Reading the interface of a minibinder against a VOC domain protein

The target was a VOC (vicinal oxygen chelate) domain-containing protein, and the sequence used may represent a single domain of it. The site was a face of beta strands bordered by loops, mixing nonpolar, polar and charged side chains. An 88-residue minibinder met it mainly through three strands, with further contacts from loops and its second helix.

Target sequence: MSKPEFTAGLNIAMKIPKAQYEATVAFYRDTLGFDVEEDDVSYAPTVSRTHSVRFGPNTLWLDCVDNYSQPDLWLQLHTDDLDAAASKLADIGIHPCDEVEPLENLESRTHWIKNPAGVIHLLAESGRS

Starting binder: SLDDADLFIIIMKKGGKYVVDVEMEVDGKWELFQVLIPIKAVEDLESIKDIIRDQELFALDGEALELSDENVEQIAKKVDEIIERNRN

Predicted complex (target, then binder):
């Protein structure tokens, strides 16, 4: 019987409606004084603009999503055994929802999941337990 | 995710970058940190090393990480290998 371990990942994505996007970027960059960079969206078909914020040990991605009416946060988890993790989550009725975002992983195995509140998490398999 | 006892890497593409989560030993301590590598800046192994060297890196406790030349070489070599195997 495999007992998967879970740890927090390093990426947080804030999904921001278009109407609030520029003000939100300016909040982190100008008001709070964080290191903010506008990034290329060529590999993110669900967003129209993105910025990365150096946010302590994390990267906070500020993603503009034109069809959103409310903001959202997508989080990341690591696990040492994705298949065992998926089985454990299935026991409480949580199943992968990988259709929410195409993700190009280079040799990494992942699933998108929703927590019981409907908040999206990227569950990524790492080499460490 | 690879079975490499010296270092573990997750690489994703976002924002025109390779987003590289790294777990490895740095100055005697096992660290988890992130390296951001602009995809268009990657030309060869040396370009990857330069990108890593020029980047401020932080440990989970918020302290700045200083990578040794060996650390940089290990990360860059692994990233280059993974990128090359996944080309096309």
């Amino acid at each position: 019987m495999s007992k998967p371990e879970f740890t927090a990942g390093l990426n947080i994505a804030m999904k921001i409606p278009k109407a609030q996007y520029e003000a939100t970027v300016a909040f982190y960059r100008d008001t709070l004084g964080f290191d903010v960079e506008e990034d290329d969206v060529s590999y993110a078909p669900t967003v129209s603009r993105t910025h990365s914020v150096r946010f302590g040990p994390n990267t906070l991605w500020l993603d503009c999503v034109d069809n959103y009416s409310q903001p959202d946060l997508w989080l990341q988890l690591h696990t040492d055994d994705l298949d065992a993790a998926a089985s454990k989550l299935a026991d409480i009725g949580i199943h992968p929802c990988d259709e929410v975002e195409p993700l190009e992983n280079l040799e990494s195995r992942t699933h998108w999941i929703k927590n019981p509140a409907g908040v999206i998490h990227l569950l990524a398999e790492s080499g460490r337990s | 995710s690879l079975d490499d006892a010296d270092l573990f890497i997750i690489i994703m593409k976002k924002g025109g970058k390779y987003v590289v989560d790294v777990e490895m030993e740095v100055d005697g301590k096992w660290e988890l940190f992130q390296v951001l590598i602009p995809i268009k800046a990657v030309e060869d192994l040396e370009s990857i090393k330069d990108i890593i060297r020029d980047q401020e890196l932080f440990a989970l406790d918020g302290e700045a990480l200083e990578l040794s030349d060996e650390n940089v070489e290990q990360i860059a070599k692994k990233v280059d290998e993974i990128i090359e195997r996944n080309r096309n």

All structures were computed, and every statement about binding rested on a predicted score for the interface rather than a measurement. Each candidate was made from, and compared with, the best design so far, called the current lead. Mutations always refer to the binder.

The first candidate, p.Phe8Tyr, was predicted to be neutral. On the binder's first strand, Phe8 lay against target Gly127 and Arg128, whereas tyrosine lay against Ser126 and Gly127. Either ring apparently served, and the starting design remained the current lead.

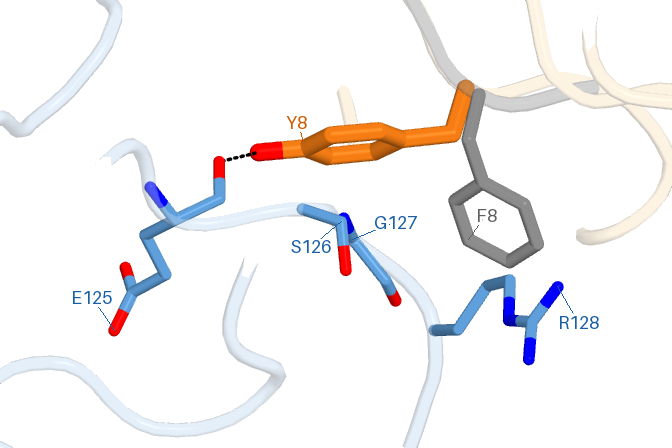
Close-up of p.Phe8Tyr near target Ser126, Gly127 and Arg128, with the old side chain gray, the new one orange and target residues blue. Dashes in these pictures mark polar contacts in a single prediction; only those that persist from model to model count as bonds in the text.

The pair p.Gln34Phe/p.Leu36Phe scored far below the current lead. On the third strand, Gln34 had rested against target Leu10 and hydrogen-bonded to Asn11 and Thr59, while Leu36 only grazed Arg54, Thr59 and Trp61. The candidate could not be placed reliably on the target. Lost polar bonds or added bulk could have been responsible.

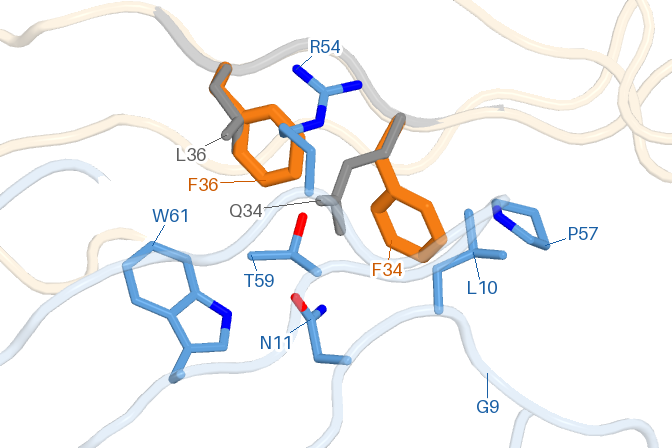
The p.Gln34Phe/p.Leu36Phe variant laid onto the earlier design's pose, near target Leu10, Asn11, Thr59 and Trp61.

On its own, p.Gln34Arg brought a large predicted loss, again with an uncertain binding pose. Arginine can donate hydrogen bonds, but it is longer, charged and lacks glutamine's acceptor oxygen. The spot beside target Asn11 and Thr59 therefore seemed to need more than polarity alone.

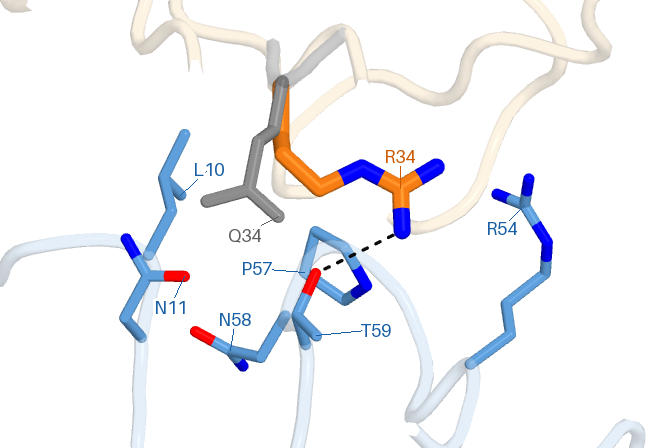
Close-up of p.Gln34Arg with target Leu10, Asn11 and Thr59.

With p.Lys13Arg/p.Lys14Arg, the ranking was essentially unchanged. These first-strand arginines reproduced the lysines' contacts, including salt bridges from position 13 to target Glu104 and from position 14 to Asp63. Position 14 still held a positive charge near target Lys15. Binder Gly15 lost its backbone bond to target Asp40 at no evident net cost.

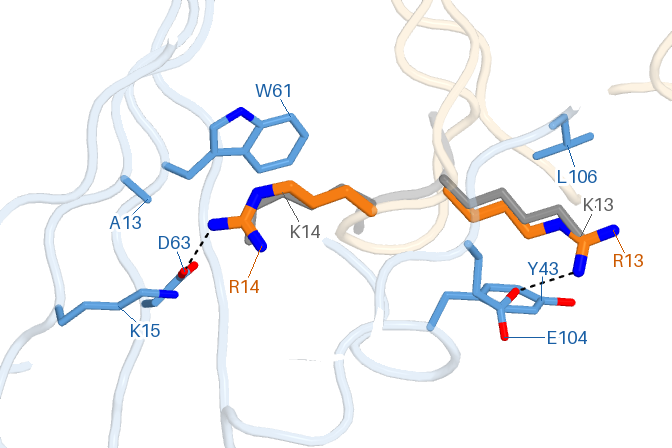
Close-up of p.Lys13Arg/p.Lys14Arg with target Lys15, Tyr43, Trp61, Asp63 and Glu104.

Next, p.Lys14Glu/p.Lys40Leu was predicted to impair binding. Glu14 stayed against target Trp61 and removed the like-charge pairing with Lys15, but gave up the salt bridge to Asp63. Leu40, in a binder loop, lost the bridge to target Asp40, and binder Gly16 lost its backbone bond to that same residue. These losses plausibly outweighed the relief of repulsion, though neither mutation could be blamed alone.

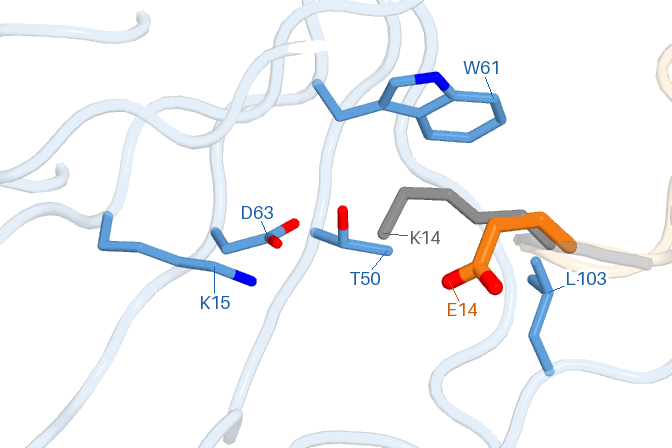
Close-up of p.Lys14Glu with target Lys15, Trp61 and Asp63.

The candidate p.Gly15His/p.Gln34Met ranked lower than the current lead. In the turn after the first strand, His15 leaned on target Thr50 and Trp61 in place of glycine's backbone bond to Asp40. Met34 lay against target Leu10, Asn11 and Thr59 without glutamine's hydrogen bonds. Elsewhere, binder Glu23 gained a bond to target Ser126 and binder Asp21 lost contact with Leu10. Trading hydrogen bonds for packing may have been costly, but the two mutations were not separated.

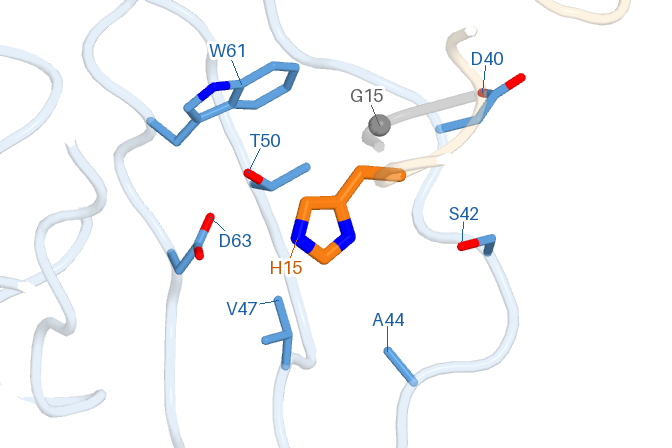
Close-up of p.Gly15His with target Asp40, Thr50 and Trp61.

No real predicted change followed p.Glu56Trp. This loop residue bonded to target Arg54 through its backbone, which tryptophan did equally, and the large ring found no partner.

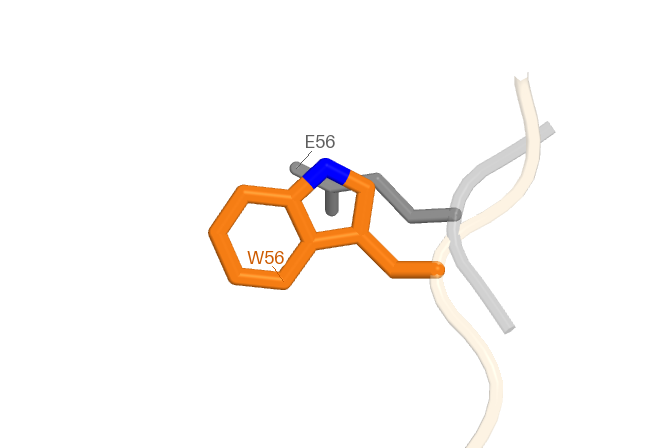
Close-up of p.Glu56Trp, with no target residue near enough to be drawn.

In the second helix, p.Asn86Tyr scored level with the current lead. Tyrosine kept asparagine's contact with target Leu106 and hydrogen-bonded to Glu104 instead of Glu107, apparently an even exchange.

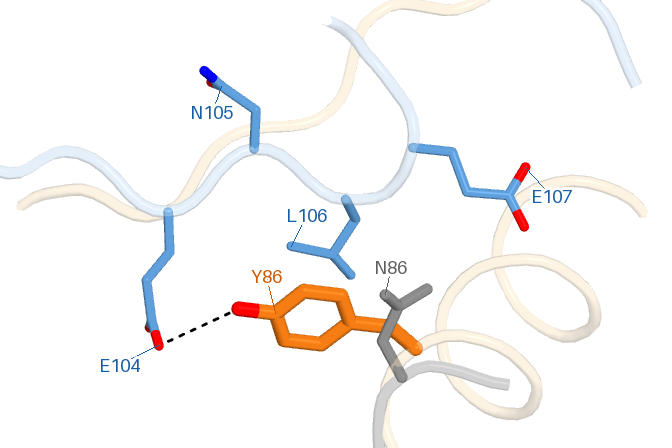
Close-up of p.Asn86Tyr with target Glu104, Leu106 and Glu107.

The mutation p.Lys17Arg was predicted to be deleterious. On the second strand, arginine retained lysine's salt bridges to target Glu37 and Asp39 and added a hydrogen bond to Ser52. The contacts did not explain the result, a reminder that an extra bond need not mean a better design.

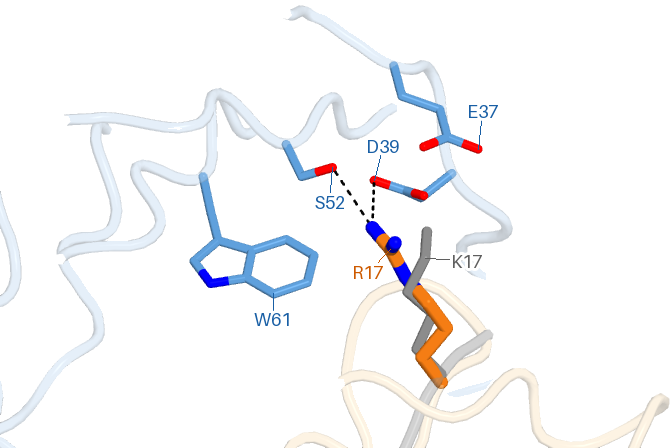
Close-up of p.Lys17Arg with target Glu37, Asp39 and Ser52.

For p.Ile10Asn, the prediction was neutral. Ile10, on the first strand, had nestled against target His78, Ala124, Glu125 and Ser126. Asparagine instead hydrogen-bonded to Ser108 and the backbone of Glu125. Binder Met12 lost contact with target Leu122, and binder Gly16 and Asp21 lost bonds to Asp40 and Gln76, respectively. The new polar contacts may have offset these losses.

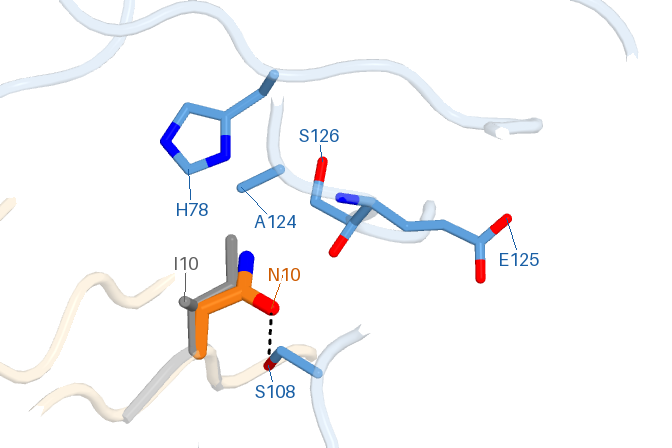
Close-up of p.Ile10Asn with target His78, Ser108, Ala124, Glu125 and Ser126.

Combining p.Leu36Tyr/p.Arg85Gln gave a large predicted loss. Tyr36 gained a hydrogen bond to target Thr59, but Gln85, in the second helix, lost arginine's salt bridge to Glu107. Binder Ile11 moved its backbone bond and packing from target Leu106 to Glu107, and binder Phe8 shifted from Gly127 to Ser126. This suggested a slip in how the first strand aligned with the target, which either mutation might have caused.

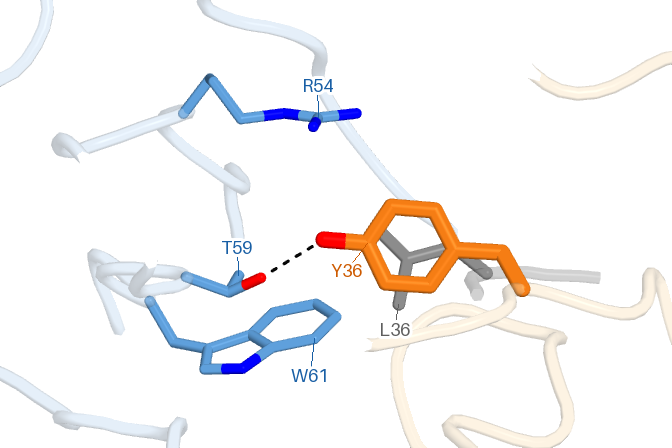
Close-up of p.Leu36Tyr with target Arg54, Thr59 and Trp61.

The candidate p.Lys17Arg/p.Glu23Leu scored below the current lead. Arg17 again kept both salt bridges and reached target Ser52. On the same strand, Glu23 had only skimmed target Arg128, and leucine made no lasting contact, while binder Phe8 picked up Ser126. Since Arg17 alone had also ranked lower, it may have accounted for the result.

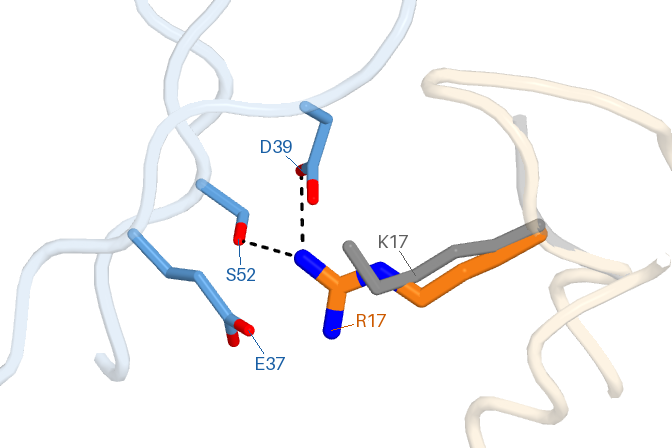
Close-up of p.Lys17Arg with target Glu37, Asp39 and Ser52.

With p.Leu60Lys came neither a predicted gain nor a loss. Leucine in this loop had rested on target Pro57, which lysine merely brushed, so that nonpolar contact seemed dispensable.

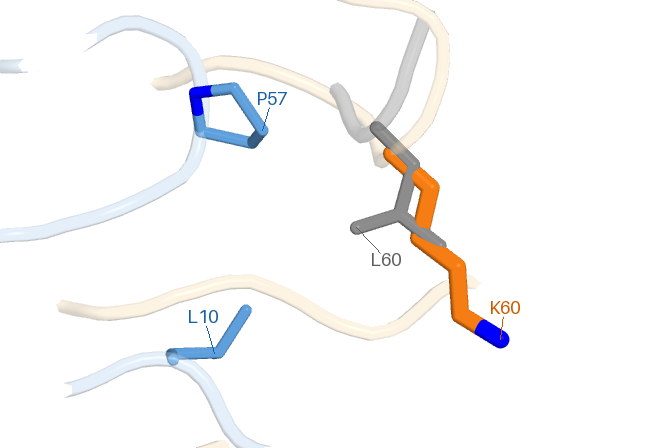
Close-up of p.Leu60Lys with target Leu10 and Pro57.

Near the binder's amino terminus, p.Leu2Arg ranked about the same as the current lead. Leucine had no consistent target contact, and arginine's fleeting approach to target Thr7 and Ser126 apparently added little.

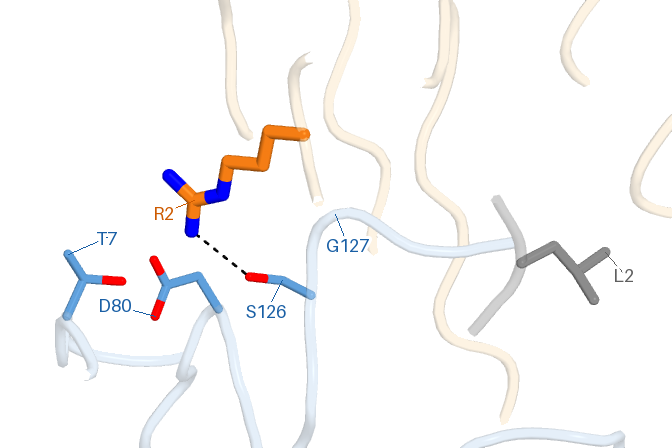
Close-up of p.Leu2Arg, with the old binder laid onto the new pose, near target Thr7 and Ser126.

The pair p.Asp21Asn/p.Ile82Phe was predicted to impair binding severely, and its position on the target could not be modelled with confidence. Asp21, on the second strand, had touched target Leu10 and hydrogen-bonded to Gln76 and His78. Ile82, in the second helix, had sat against Leu106 and Glu107. Replacing an acceptor oxygen with a donor could have upset the first site, or a ring could have crowded the second.

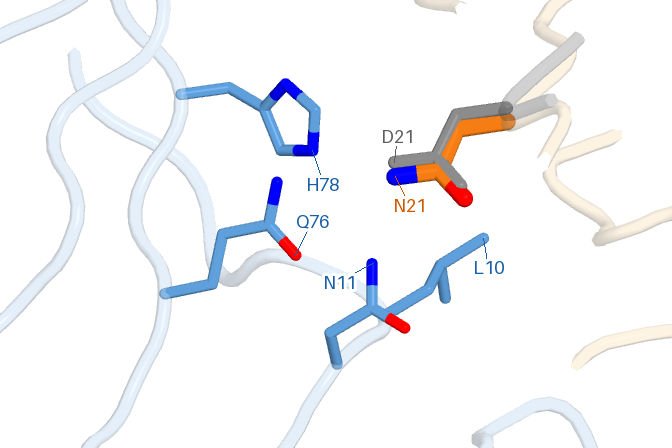
Close-up of p.Asp21Asn with target Leu10, Gln76 and His78.

On the third strand, p.Trp30Tyr was predicted to be neutral. The smaller ring gave up tryptophan's contact with target Arg128, suggesting that this contact contributed little. The starting design was still the current lead.

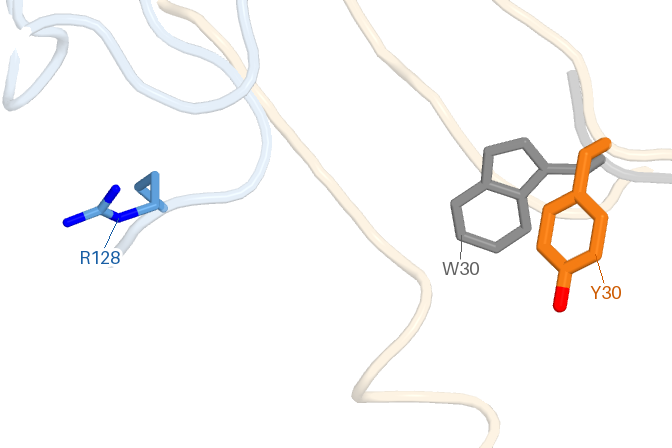
Close-up of p.Trp30Tyr with target Arg128.

The mutation p.Lys14Tyr was predicted to improve binding, and it became the current lead. Lysine had bridged to target Asp63 at the price of sitting near the positive Lys15. Tyrosine hydrogen-bonded to both and lay against Ala44, Trp61 and Asp63, although binder Gly15 lost its backbone bond to target Asp40. A hydroxyl can both donate and accept, so it probably suited the oppositely charged pair. That reading fitted the earlier candidates, in which arginine kept the repulsion and glutamate abandoned Asp63.

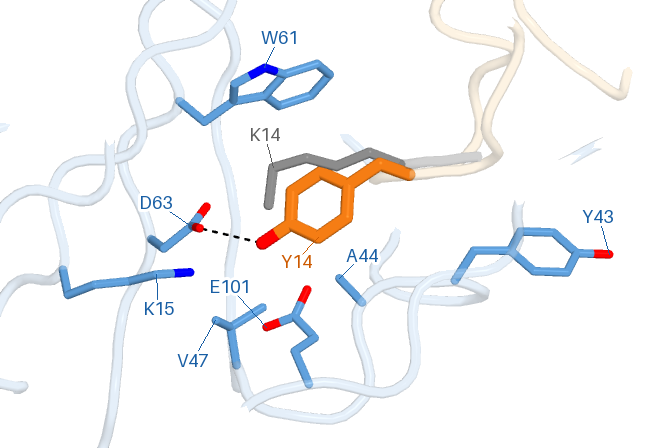
Close-up of p.Lys14Tyr with target Lys15, Ala44, Trp61 and Asp63.

Added to the Tyr14 design, p.Gly15Ala/p.Leu60Glu scored above it, and both mutations were carried forward. Gly15 had by then only loose contacts, whereas Ala15 made a backbone bond to target Ser42 and touched Trp61. Glu60, like the leucine in that design, only grazed target Pro57, and binder Tyr14 lost its packing against Asp63. The contacts pointed to alanine, whose methyl group may have settled the turn without histidine's bulk, but no candidate isolated it.

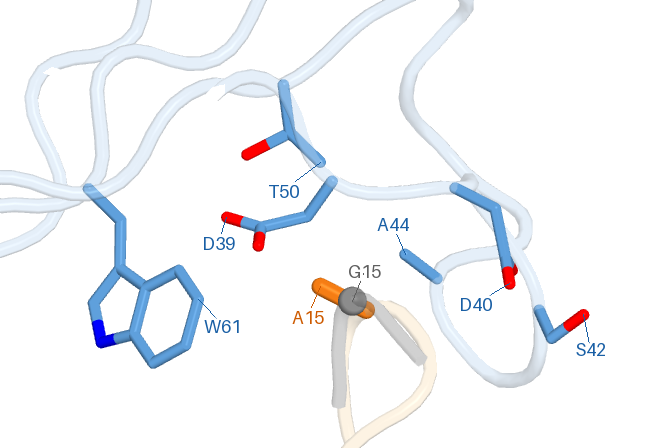
Close-up of p.Gly15Ala with target Asp40, Ser42 and Trp61.

Tried on this new lead, p.Asn86His left the score essentially unchanged and was not kept. Histidine stayed against target Leu106 and Glu107 but lost asparagine's hydrogen bond to Glu107. As with tyrosine, that bond appeared to be optional.

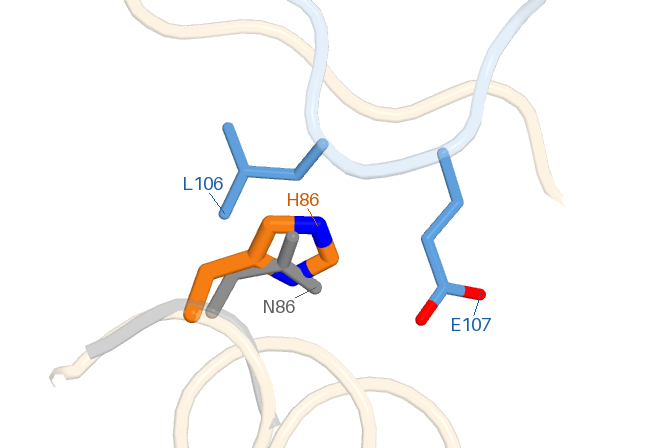
Close-up of p.Asn86His with target Leu106 and Glu107.

The best design overall was p.Lys14Tyr/p.Gly15Ala/p.Leu60Glu, which ranked far higher than the start and had a confidently predicted interface.

Final binder: SLDDADLFIIIMKYAGKYVVDVEMEVDGKWELFQVLIPIKAVEDLESIKDIIRDQELFAEDGEALELSDENVEQIAKKVDEIIERNRN

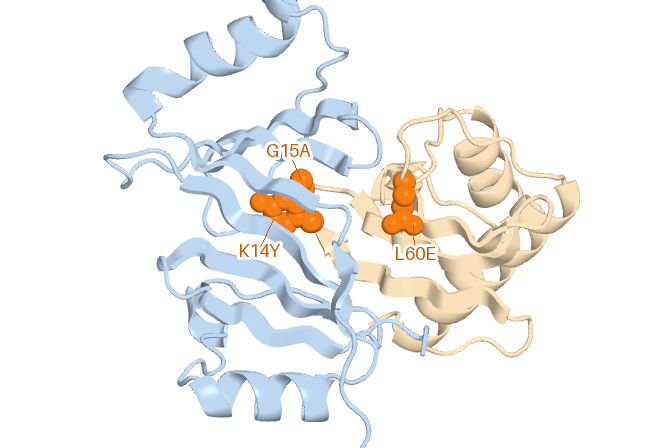
The whole final complex, with the target pale blue, the binder pale orange and side chains that differ from the start shown as orange spheres.

The predictions favored a binder whose first strand ran along the target's loop, with backbone bonds from binder Ile11 to target Leu106 and from binder Lys13 to Glu104. In the final model, binder Met12 covered target Leu103 and Leu122, binder Tyr18 and Ile82 lay against Leu106, and binder Val19 and Leu36 against Trp61. Positive side chains at binder positions 13, 17 and 85 met target Glu104, Asp39 and Glu107, with lysine preferred over arginine at 17.

At binder position 14, the predictions favored tyrosine, an uncharged ring with a hydroxyl for the patch formed by target Lys15, Trp61 and Asp63. A small alanine beside it, introduced together with Glu60, accompanied a further predicted gain. They also favored keeping glutamine at 34 for target Asn11 and Thr59 and, less certainly, aspartate at 21 for Gln76 and His78. Binder positions 2, 8, 10, 30, 56, 60 and 86 tolerated the replacements tried.

The clearest changes to avoid were arginine at binder positions 34 and 17. Aromatic rings at 34, 36 or 82, glutamate at 14, histidine at 15, methionine at 34 and removal of the charge at 21, 40 or 85 all appeared in lower-ranking candidates, but only in pairs, so the predictions counted against them more tentatively.